Reading a nanobody interface with a YdhG-like protein

A phenylalanine on one of the target's helices is the landmark of this site, with five side chains of the starting binder gathered around it. The target is a YdhG-like domain-containing protein from Gammaproteobacteria, and the binder is a 116-residue nanobody.

Target sequence: MKPASVEDYIASKPPNAQQRLRELQSYLRATVAEAQDLLKWGKPALVDDGILFVYAAAKNHISLHPTPSVVAQLQNQLGSHEYSENTIKFPINEPIPSTLVTTIAELRVFEKNSLGIKWR

Starting nanobody: QLQLVESGGGLVQAGGSLRLSCTASGSATWMGWFRQGPGKEREFVAVIWIRNGKTYYVDSVKGRFTISRDNAKNTLYLQMNSLKSEDTAVYYCAADNPVISSKNYWGKGTRVTVSS

Co-folded model of the target and the binder:
């Protein structure tokens, strides 16, 4: 049965994925206290007048999808984290890096509110 | 209400330098510079995050412009080096509104003219 909420999605995952998802959610929400936690395409999303972020658990990592422009802007600051056009990956066996996630979140909120960049 | 007052604009020859200042009456999460050239829409130039000092720039100014802040004076700076004619614009100081994140505070702007 598909999860009906972000909380149900998180609860459906193994304990280590649950821990990482809650860490990630907490750090993102610290930047966007008024955003709603909703499912988009079966994945957790933070929404505030449009999608800010989508994230999900995979077997060995947590994926965060801010936007292609955020990923491109931050490439030299991602360290050893894997990334693609619109995705940044965090190893599931390591704590979610609070400073990096806060940086990603602040830039995404800035680009949406101040530059008008929509999520894609 | 956060008030932003820019200064330091003027006429400068290409290749020259100017430093813009923006004095703020209060606190913000980020402060930044935008500019509007003749016949163009306002565009992003540079931003600094007050908490950690992280900075970001539009590609066309990277390596030439430096944004910085003096926390003690509550003043934002933009050091503009190697100026080009395409940098001619009214430069606006901006800051976030911590209550209404979709509304920024803006200064009145300071004019920078780069002559050949």
């Amino acid at each position: 049965m598909k999860p009906a909420s972000v909380e149900d999605y998180i609860a459906s995952k193994p304990p280590n994925a649950q821990q990482r998802l809650r860490e990630l959610q907490s750090y993102l929400r610290a930047t966007v206290a008024e955003a709603q936690d909703l499912l988009k395409w079966g994945k957790p999303a933070l929404v505030d007048d449009g999608i800010l972020f989508v994230y999900a658990a995979a077997k060995n990592h947590i994926s965060l999808h801010p936007t292609p422009s955020v990923v491109a802007q931050l490439q030299n600051q991602l360290g050893s984290h894997e990334y693609s056009e619109n995705t940044i990956k965090f190893p599931i066996n390591e704590p979610i890096p609070s400073t990096l996630v806060t940086t990603i979140a602040e830039l995404r909120v800035f680009e949406k509110n101040s530059l008008g960049i929509k999520w894609r | 209400q956060l008030q932003l007052v820019e200064s330091g604009g003027g006429l400068v020859q290409a290749g020259g330098s100017l430093r813009l200042s923006c004095t703020a009456s209060g606190s913000a999460t980020w402060m930044g510079w935008f500019r509007q050239g003749p016949g163009k829409e306002r565009e992003f130039v540079a931003v600094i995050w007050i908490r950690n000092g992280k900075t970001y720039y539009v590609d066309s100014v990277k390596g030439r412009f430096t944004i910085s802040r003096d926390n003690a004076k509550n003043t934002l700076y933009l050091q503009m080096n190697s100026l080009k004619s395409e940098d001619t614009a009214v430069y606006y100081c901006a800051a976030d509104n911590p209550v209404i994140s979709s509304k920024n505070y803006w200064g009145k702007g300071t004019r920078v003219t780069v002559s050949s």

Every binding verdict comes from a predicted interface, so structures and outcomes alike are computed rather than measured. Numbering runs sequentially along each chain, with no antibody scheme, and the landmark is target F110. Each trial makes one or two swaps in the parent sequence, meaning the best nanobody so far, and swaps carry forward only when the variant outranks it.

Trial 1. R51N replaces a binder arginine that forms a salt bridge with target E106. The variant's predicted grip on the target is looser than before. The model cannot place it reliably, so its contacts are unknown, but a short, neutral asparagine presumably cannot stand in for the charge pair.

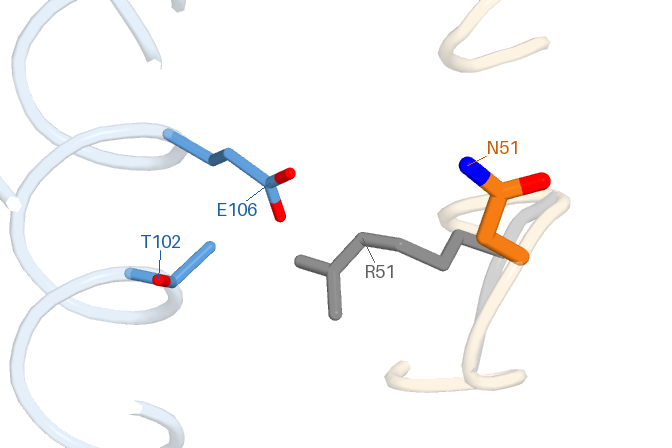
R51N overlaid on the parent's pose, with the old side chain gray, the new one orange, and target T102 and E106 blue. Dashes in these pictures mark polar contacts in a single prediction; the text goes by what most predictions agree on, which may be fewer bonds.

Trial 2. S101G changes a serine in CDR3, the binder's third binding loop, whose side chain and backbone both hydrogen-bond to target N113. Computed against the parent sequence, the outcome is negative for binding. No dependable pose emerges. Glycine lacks the hydroxyl and may also make the loop too mobile.

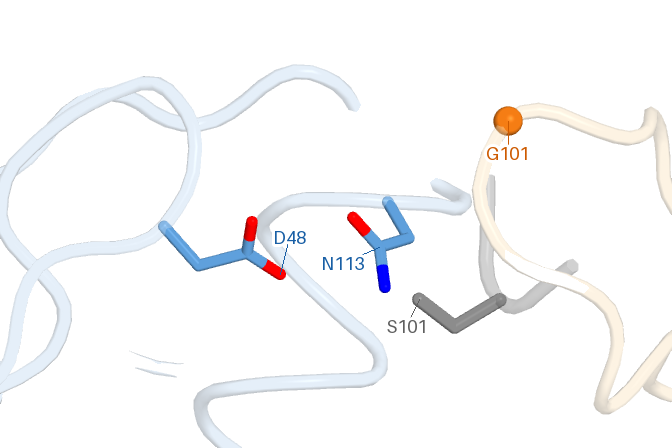
S101G overlaid on the parent's pose, beside target D48 and N113.

Trial 3. W49V alters a binder tryptophan lying against target E106 and F110. In comparison to the parent sequence, the variant shows a large loss of predicted affinity. Its placement is uncertain, though valine is probably too small to cover the stretch of helix that an aromatic ring spans.

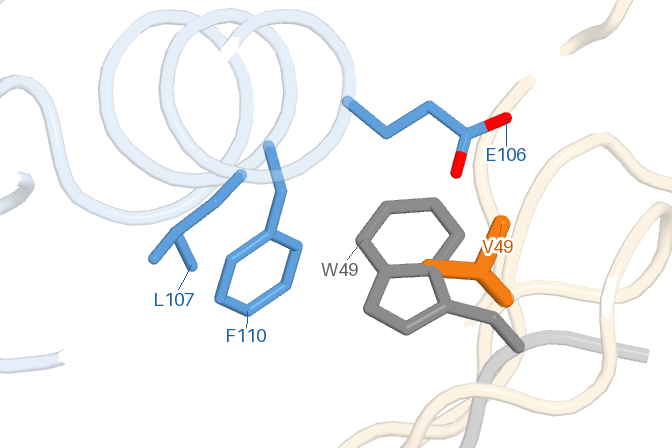
W49V with target E106, L107 and F110.

Trial 4. S101D puts an acid in place of the serine bonded to target N113. With this swap, the modelled complex seems much more loosely bound. The new contacts are unresolved, but repulsion from nearby target D48 is a plausible cause.

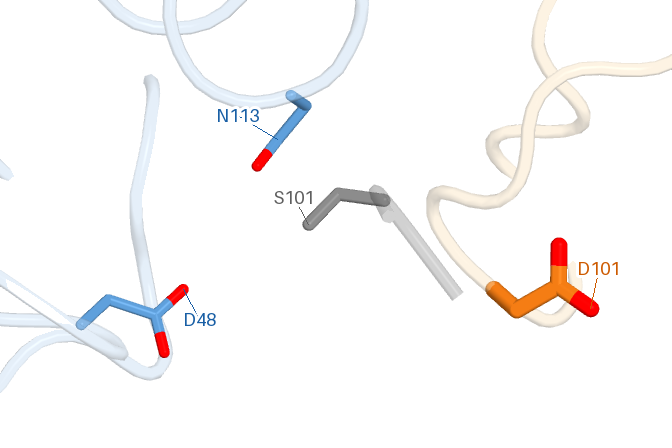
S101D superimposed on the parent's pose, near target D48 and N113.

Trial 5. V47Q exchanges a binder valine touching target F110 for glutamine. The predicted effect on binding, judged against the parent sequence, is a large reduction. There is no trustworthy pose to inspect, although a longer, polar side chain probably fits poorly against the phenyl ring.

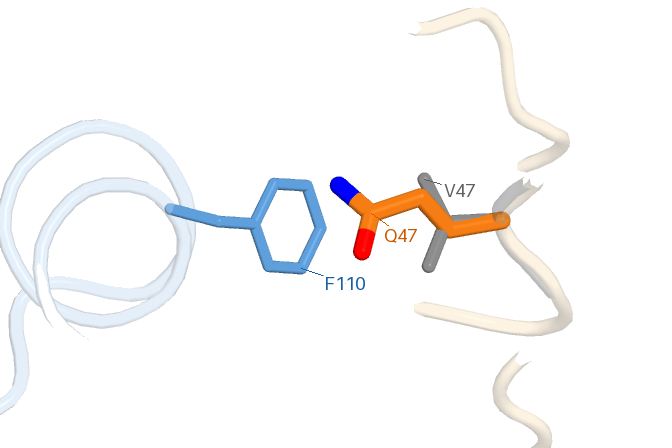
V47Q overlaid on the parent's pose, next to target F110.

Trial 6. S101E/S102F changes two binder serines, the first bonded to target N113 and the second only grazing it. This variant's predicted grip is far looser than the parent's, and its position is unsettled. Another acid near target D48 may be responsible, but so may the added bulk of phenylalanine.

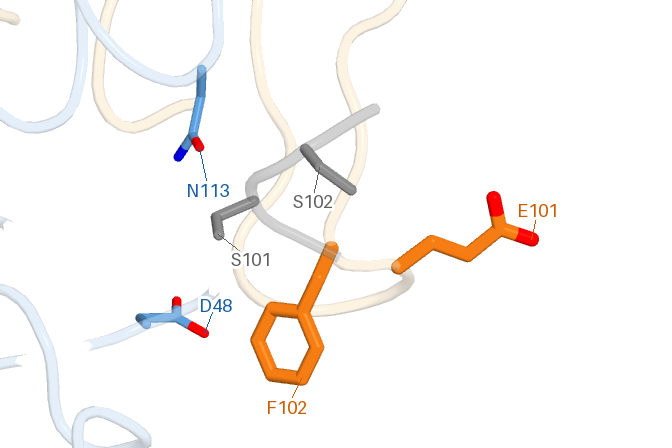
S101E/S102F laid over the parent's pose, with target D48 and N113.

Trial 7. S101L gives target N113 a hydrophobic neighbour in place of its serine partner. Computed against the parent sequence, the result is negative for binding, though less so than with aspartate. No clear pose is available. Leucine offers no side-chain hydrogen bond, and the comparison suggests that negative charge here carries an extra cost.

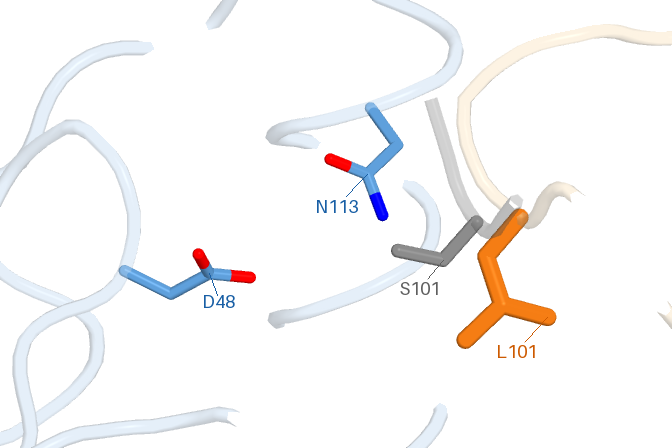
S101L with target D48 and N113.

Trial 8. R51P/Y56F replaces the arginine paired with target E106 and a tyrosine resting on target Q73, L74 and L107. Compared with the parent sequence, this binder shows a steep loss of predicted affinity and cannot be placed with confidence. Proline removes the charge and could distort the loop, while the role of the tyrosine hydroxyl cannot be separated out.

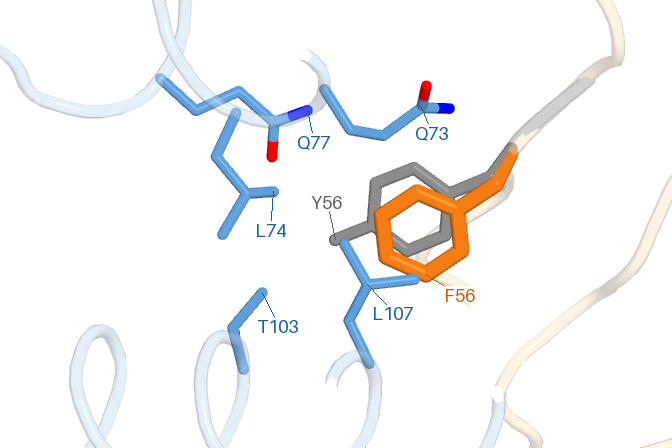
Y56F overlaid on the parent's pose, among target Q73, L74, Q77, T103 and L107.

Trial 9. N104G removes a binder amide that hydrogen-bonds to target S114. With glycine here, the computed complex seems far more loosely bound. Its geometry is uncertain, and added flexibility at the end of CDR3 may matter as much as the missing bond, or more.

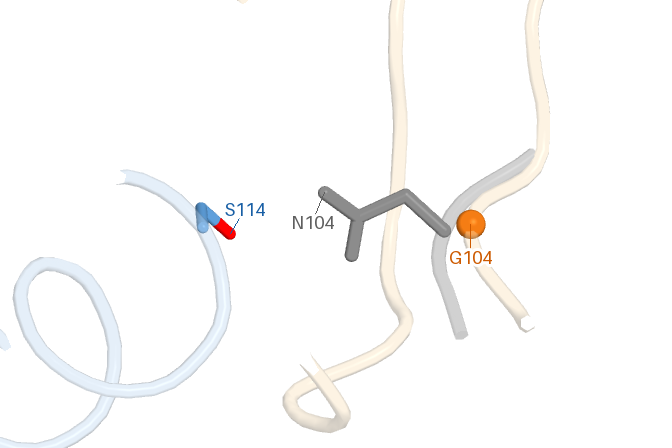
N104G superimposed on the parent's pose, beside target S114.

Trial 10. K54N replaces a binder lysine that leans on target Q77 and hydrogen-bonds to it. The predicted effect on binding is an improvement, and the variant becomes the parent sequence. Asparagine keeps the hydrogen bond without the packing. Elsewhere, binder F34 leaves target L115, and binder N104 loses its bond to target S114. These contacts do not explain the gain, although a shorter side chain may cost less to hold still.

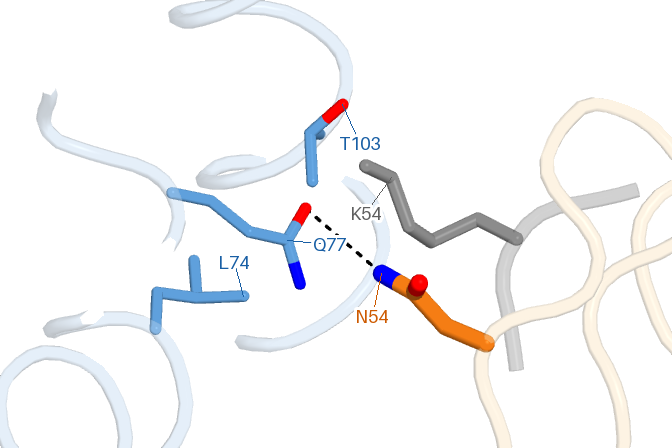
K54N with target L74, Q77 and T103.

Trial 11. W49N/R51N changes the tryptophan now covering target E106, L107 and F110, along with the arginine bonded to target T103 and E106. The variant's predicted grip is much looser than that of the new parent. No reliable pose results, but the loss agrees with the earlier single swaps: small amides probably replace neither the ring nor the charge.

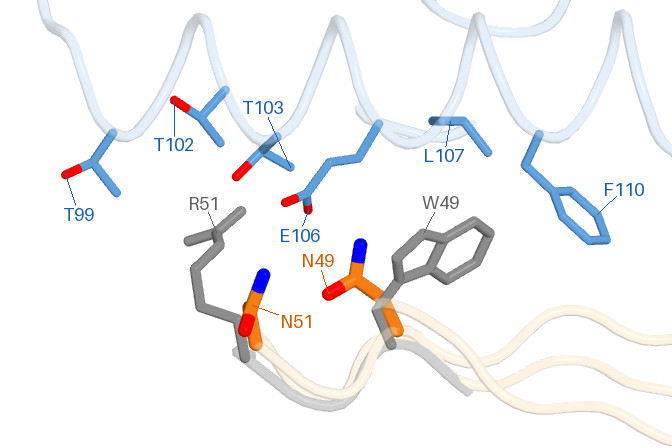
W49N/R51N overlaid on the parent's pose, with target T99, T102, T103, E106, L107 and F110.

Trial 12. W30F puts a smaller ring where the binder's first binding loop meets target F110. Computed against the parent sequence, the outcome is negative for binding. Phenylalanine still touches F110, binder D96 gains a hydrogen bond to target N113, and binder P98 gains a backbone bond to target A33 and contact with V109. The added contacts do not account for the decline; perhaps tryptophan's broader face matters more.

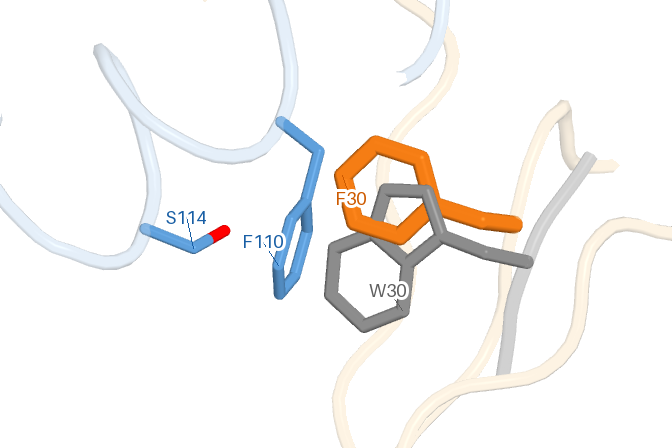
W30F with target F110 and S114.

Trial 13. V47I/N52Q enlarges two binder residues by one carbon each, the valine against target F110 and an asparagine brushing target T103. In comparison to the parent sequence, predicted affinity falls sharply. The model settles on no firm arrangement. Crowding is a reasonable guess, but either swap could cause it.

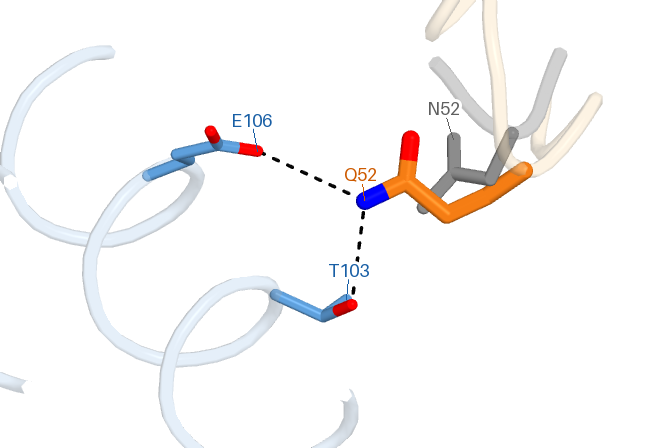
N52Q with target T103 and E106.

Trial 14. W30L/N104S replaces a tryptophan on target F110 and an asparagine that now scarcely reaches target S114. With both swaps, the modelled complex seems more loosely bound. Leucine touches target E106 and F110, while serine rests against target N113 and bonds to its backbone. The nanobody shifts: its F34 regains target L115, and its W49 trades target F110 for L74 and T103. Poorer tryptophan cover of F110 may be the cost, though neither swap is tested alone.

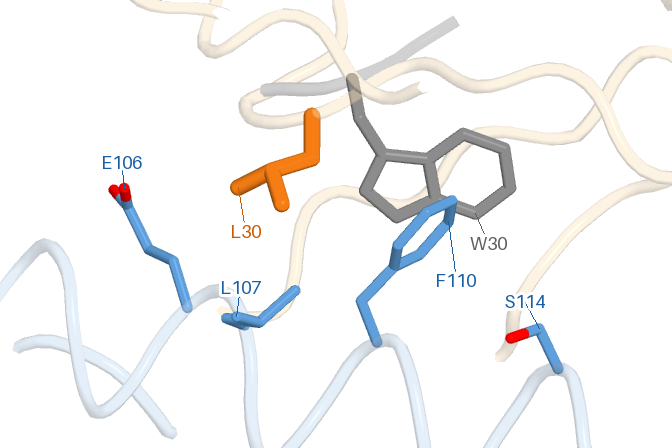
W30L with target E106, L107, F110 and S114.

Trial 15. V99R places arginine at a CDR3 position where valine makes no lasting contact with the target. The predicted effect on binding is a large improvement, and V99R joins K54N in the parent sequence. Arginine forms a salt bridge with target E106, lies along T31 and hydrogen-bonds to the backbone of A30. Binder R51 also gains contact with target T102, binder N52 bonds to target T103, and binder P98 makes a backbone bond with target A33. The long, charged side chain probably helps by engaging two separate segments of the target at once.

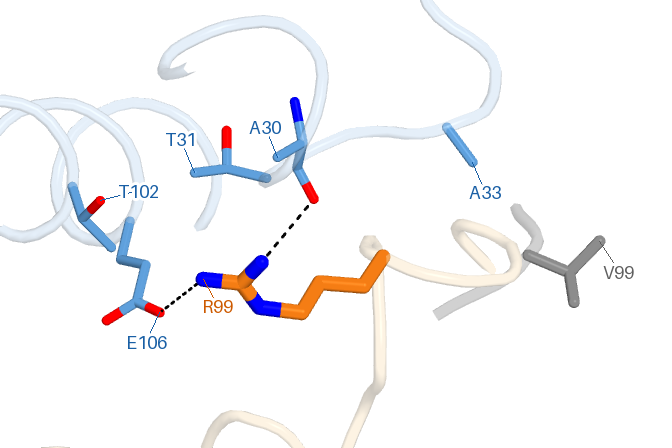
V99R, with the earlier binder laid onto the variant's pose, among target A30, T31, A33, T102 and E106.

Trial 16. S101T adds a methyl group to a binder serine that now only skims target E34. The variant's predicted grip is far looser than before. Threonine hydrogen-bonds to E34 and, through its backbone, to target N113, while binder T29 reaches target E106. However, binder P98 loses its contacts with target A33 and V109, and binder R99 loses its bond to target A30. The branched side chain seems to buy local bonds by pulling its neighbours out of place.

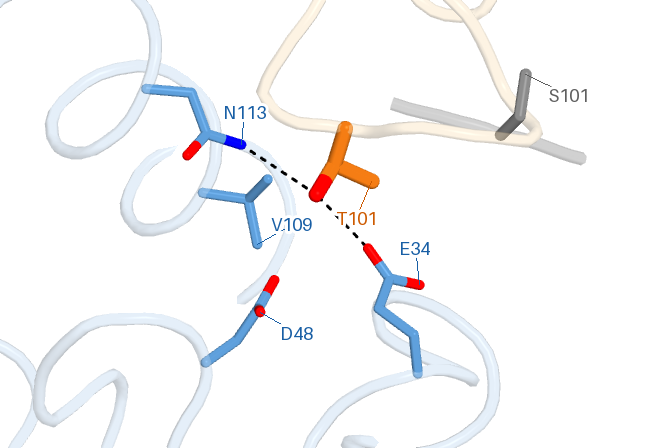
S101T, with the parent laid onto the variant's pose, near target E34, D48, V109 and N113.

Trial 17. W49F/D96Q changes the ring over target E106, L107 and F110, plus an aspartate in faint contact with target N113. Computed against the parent sequence, the outcome is positive for binding, and both swaps carry forward. Phenylalanine keeps the same partners, and glutamine both lies against N113 and hydrogen-bonds to it. Binder T29 now meets target E106, and binder S102 bonds to target E34. A longer, neutral amide may suit this acidic neighbourhood, but the credit belongs to the pair.

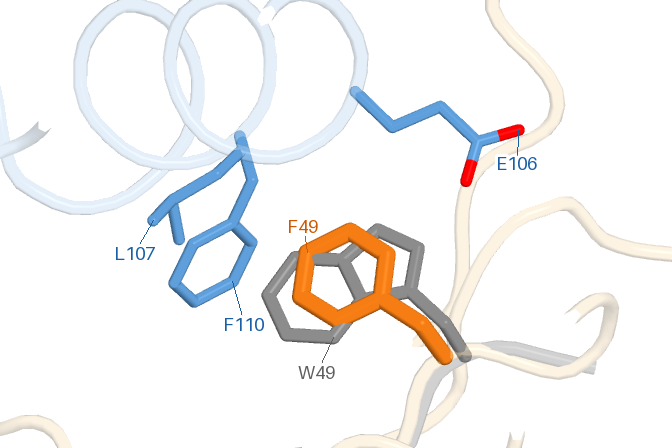
W49F with target E106, L107 and F110.

Trial 18. P98L replaces a binder proline that touches target V109 and shares a backbone hydrogen bond with target A33. Compared with the parent sequence, this binder shows a loss of predicted affinity. Leucine keeps the V109 contact but not the backbone bond. Binder Q96 lets go of target N113 and binder R99 of target A30, although binder N104 regains its bond to target S114. Proline's rigidity probably holds the loop in shape for its neighbours.

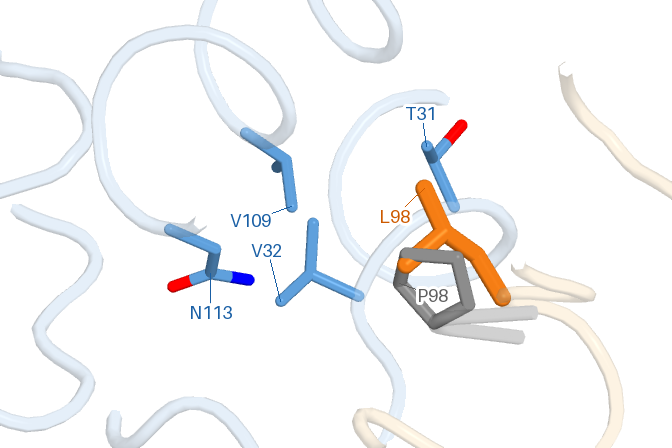
P98L with target T31, V32, V109 and N113.

The best design overall comes from trial 17. It carries W49F/K54N/D96Q/V99R, has a confidently modelled interface, and ranks far above the start in predicted binding.

Final nanobody: QLQLVESGGGLVQAGGSLRLSCTASGSATWMGWFRQGPGKEREFVAVIFIRNGNTYYVDSVKGRFTISRDNAKNTLYLQMNSLKSEDTAVYYCAAQNPRISSKNYWGKGTRVTVSS

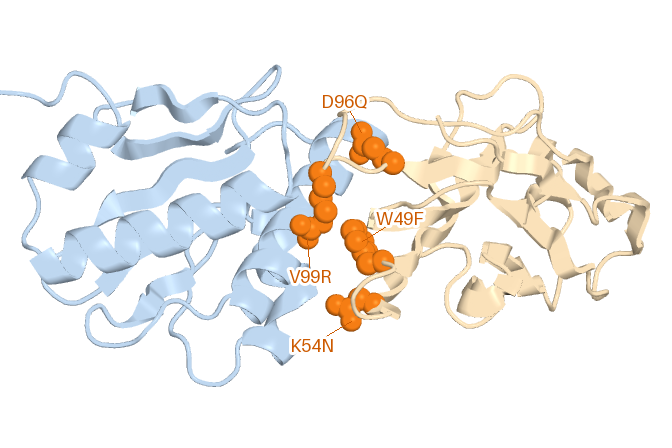
The whole final complex, with the target pale blue, the binder pale orange, and the side chains that differ from the start as orange spheres.

The predictions favor a hydrophobic cradle for target F110, built from binder W30, F44, V47 and an aromatic ring at 49, with binder Y56 resting on target Q73 and L107. Beside it they favor arginines at binder positions 51 and 99, both paired with target E106. Neutral amides suit the polar rim, where binder N52, N54 and Q96 bond to target T103, Q77 and N113, respectively. CDR3 fares best with proline at 98 and serine at 101, while its S102 bonds to target E34 and D48.

The same predictions argue against a smaller residue at binder position 30, a long polar one at 47, and loss of the ring at 49 or the charge at 51. They also disfavor glycine at 104 and every replacement tried at 101, especially aspartate and threonine. Above all, they favor new contacts that leave the cradle and the shape of CDR3 intact.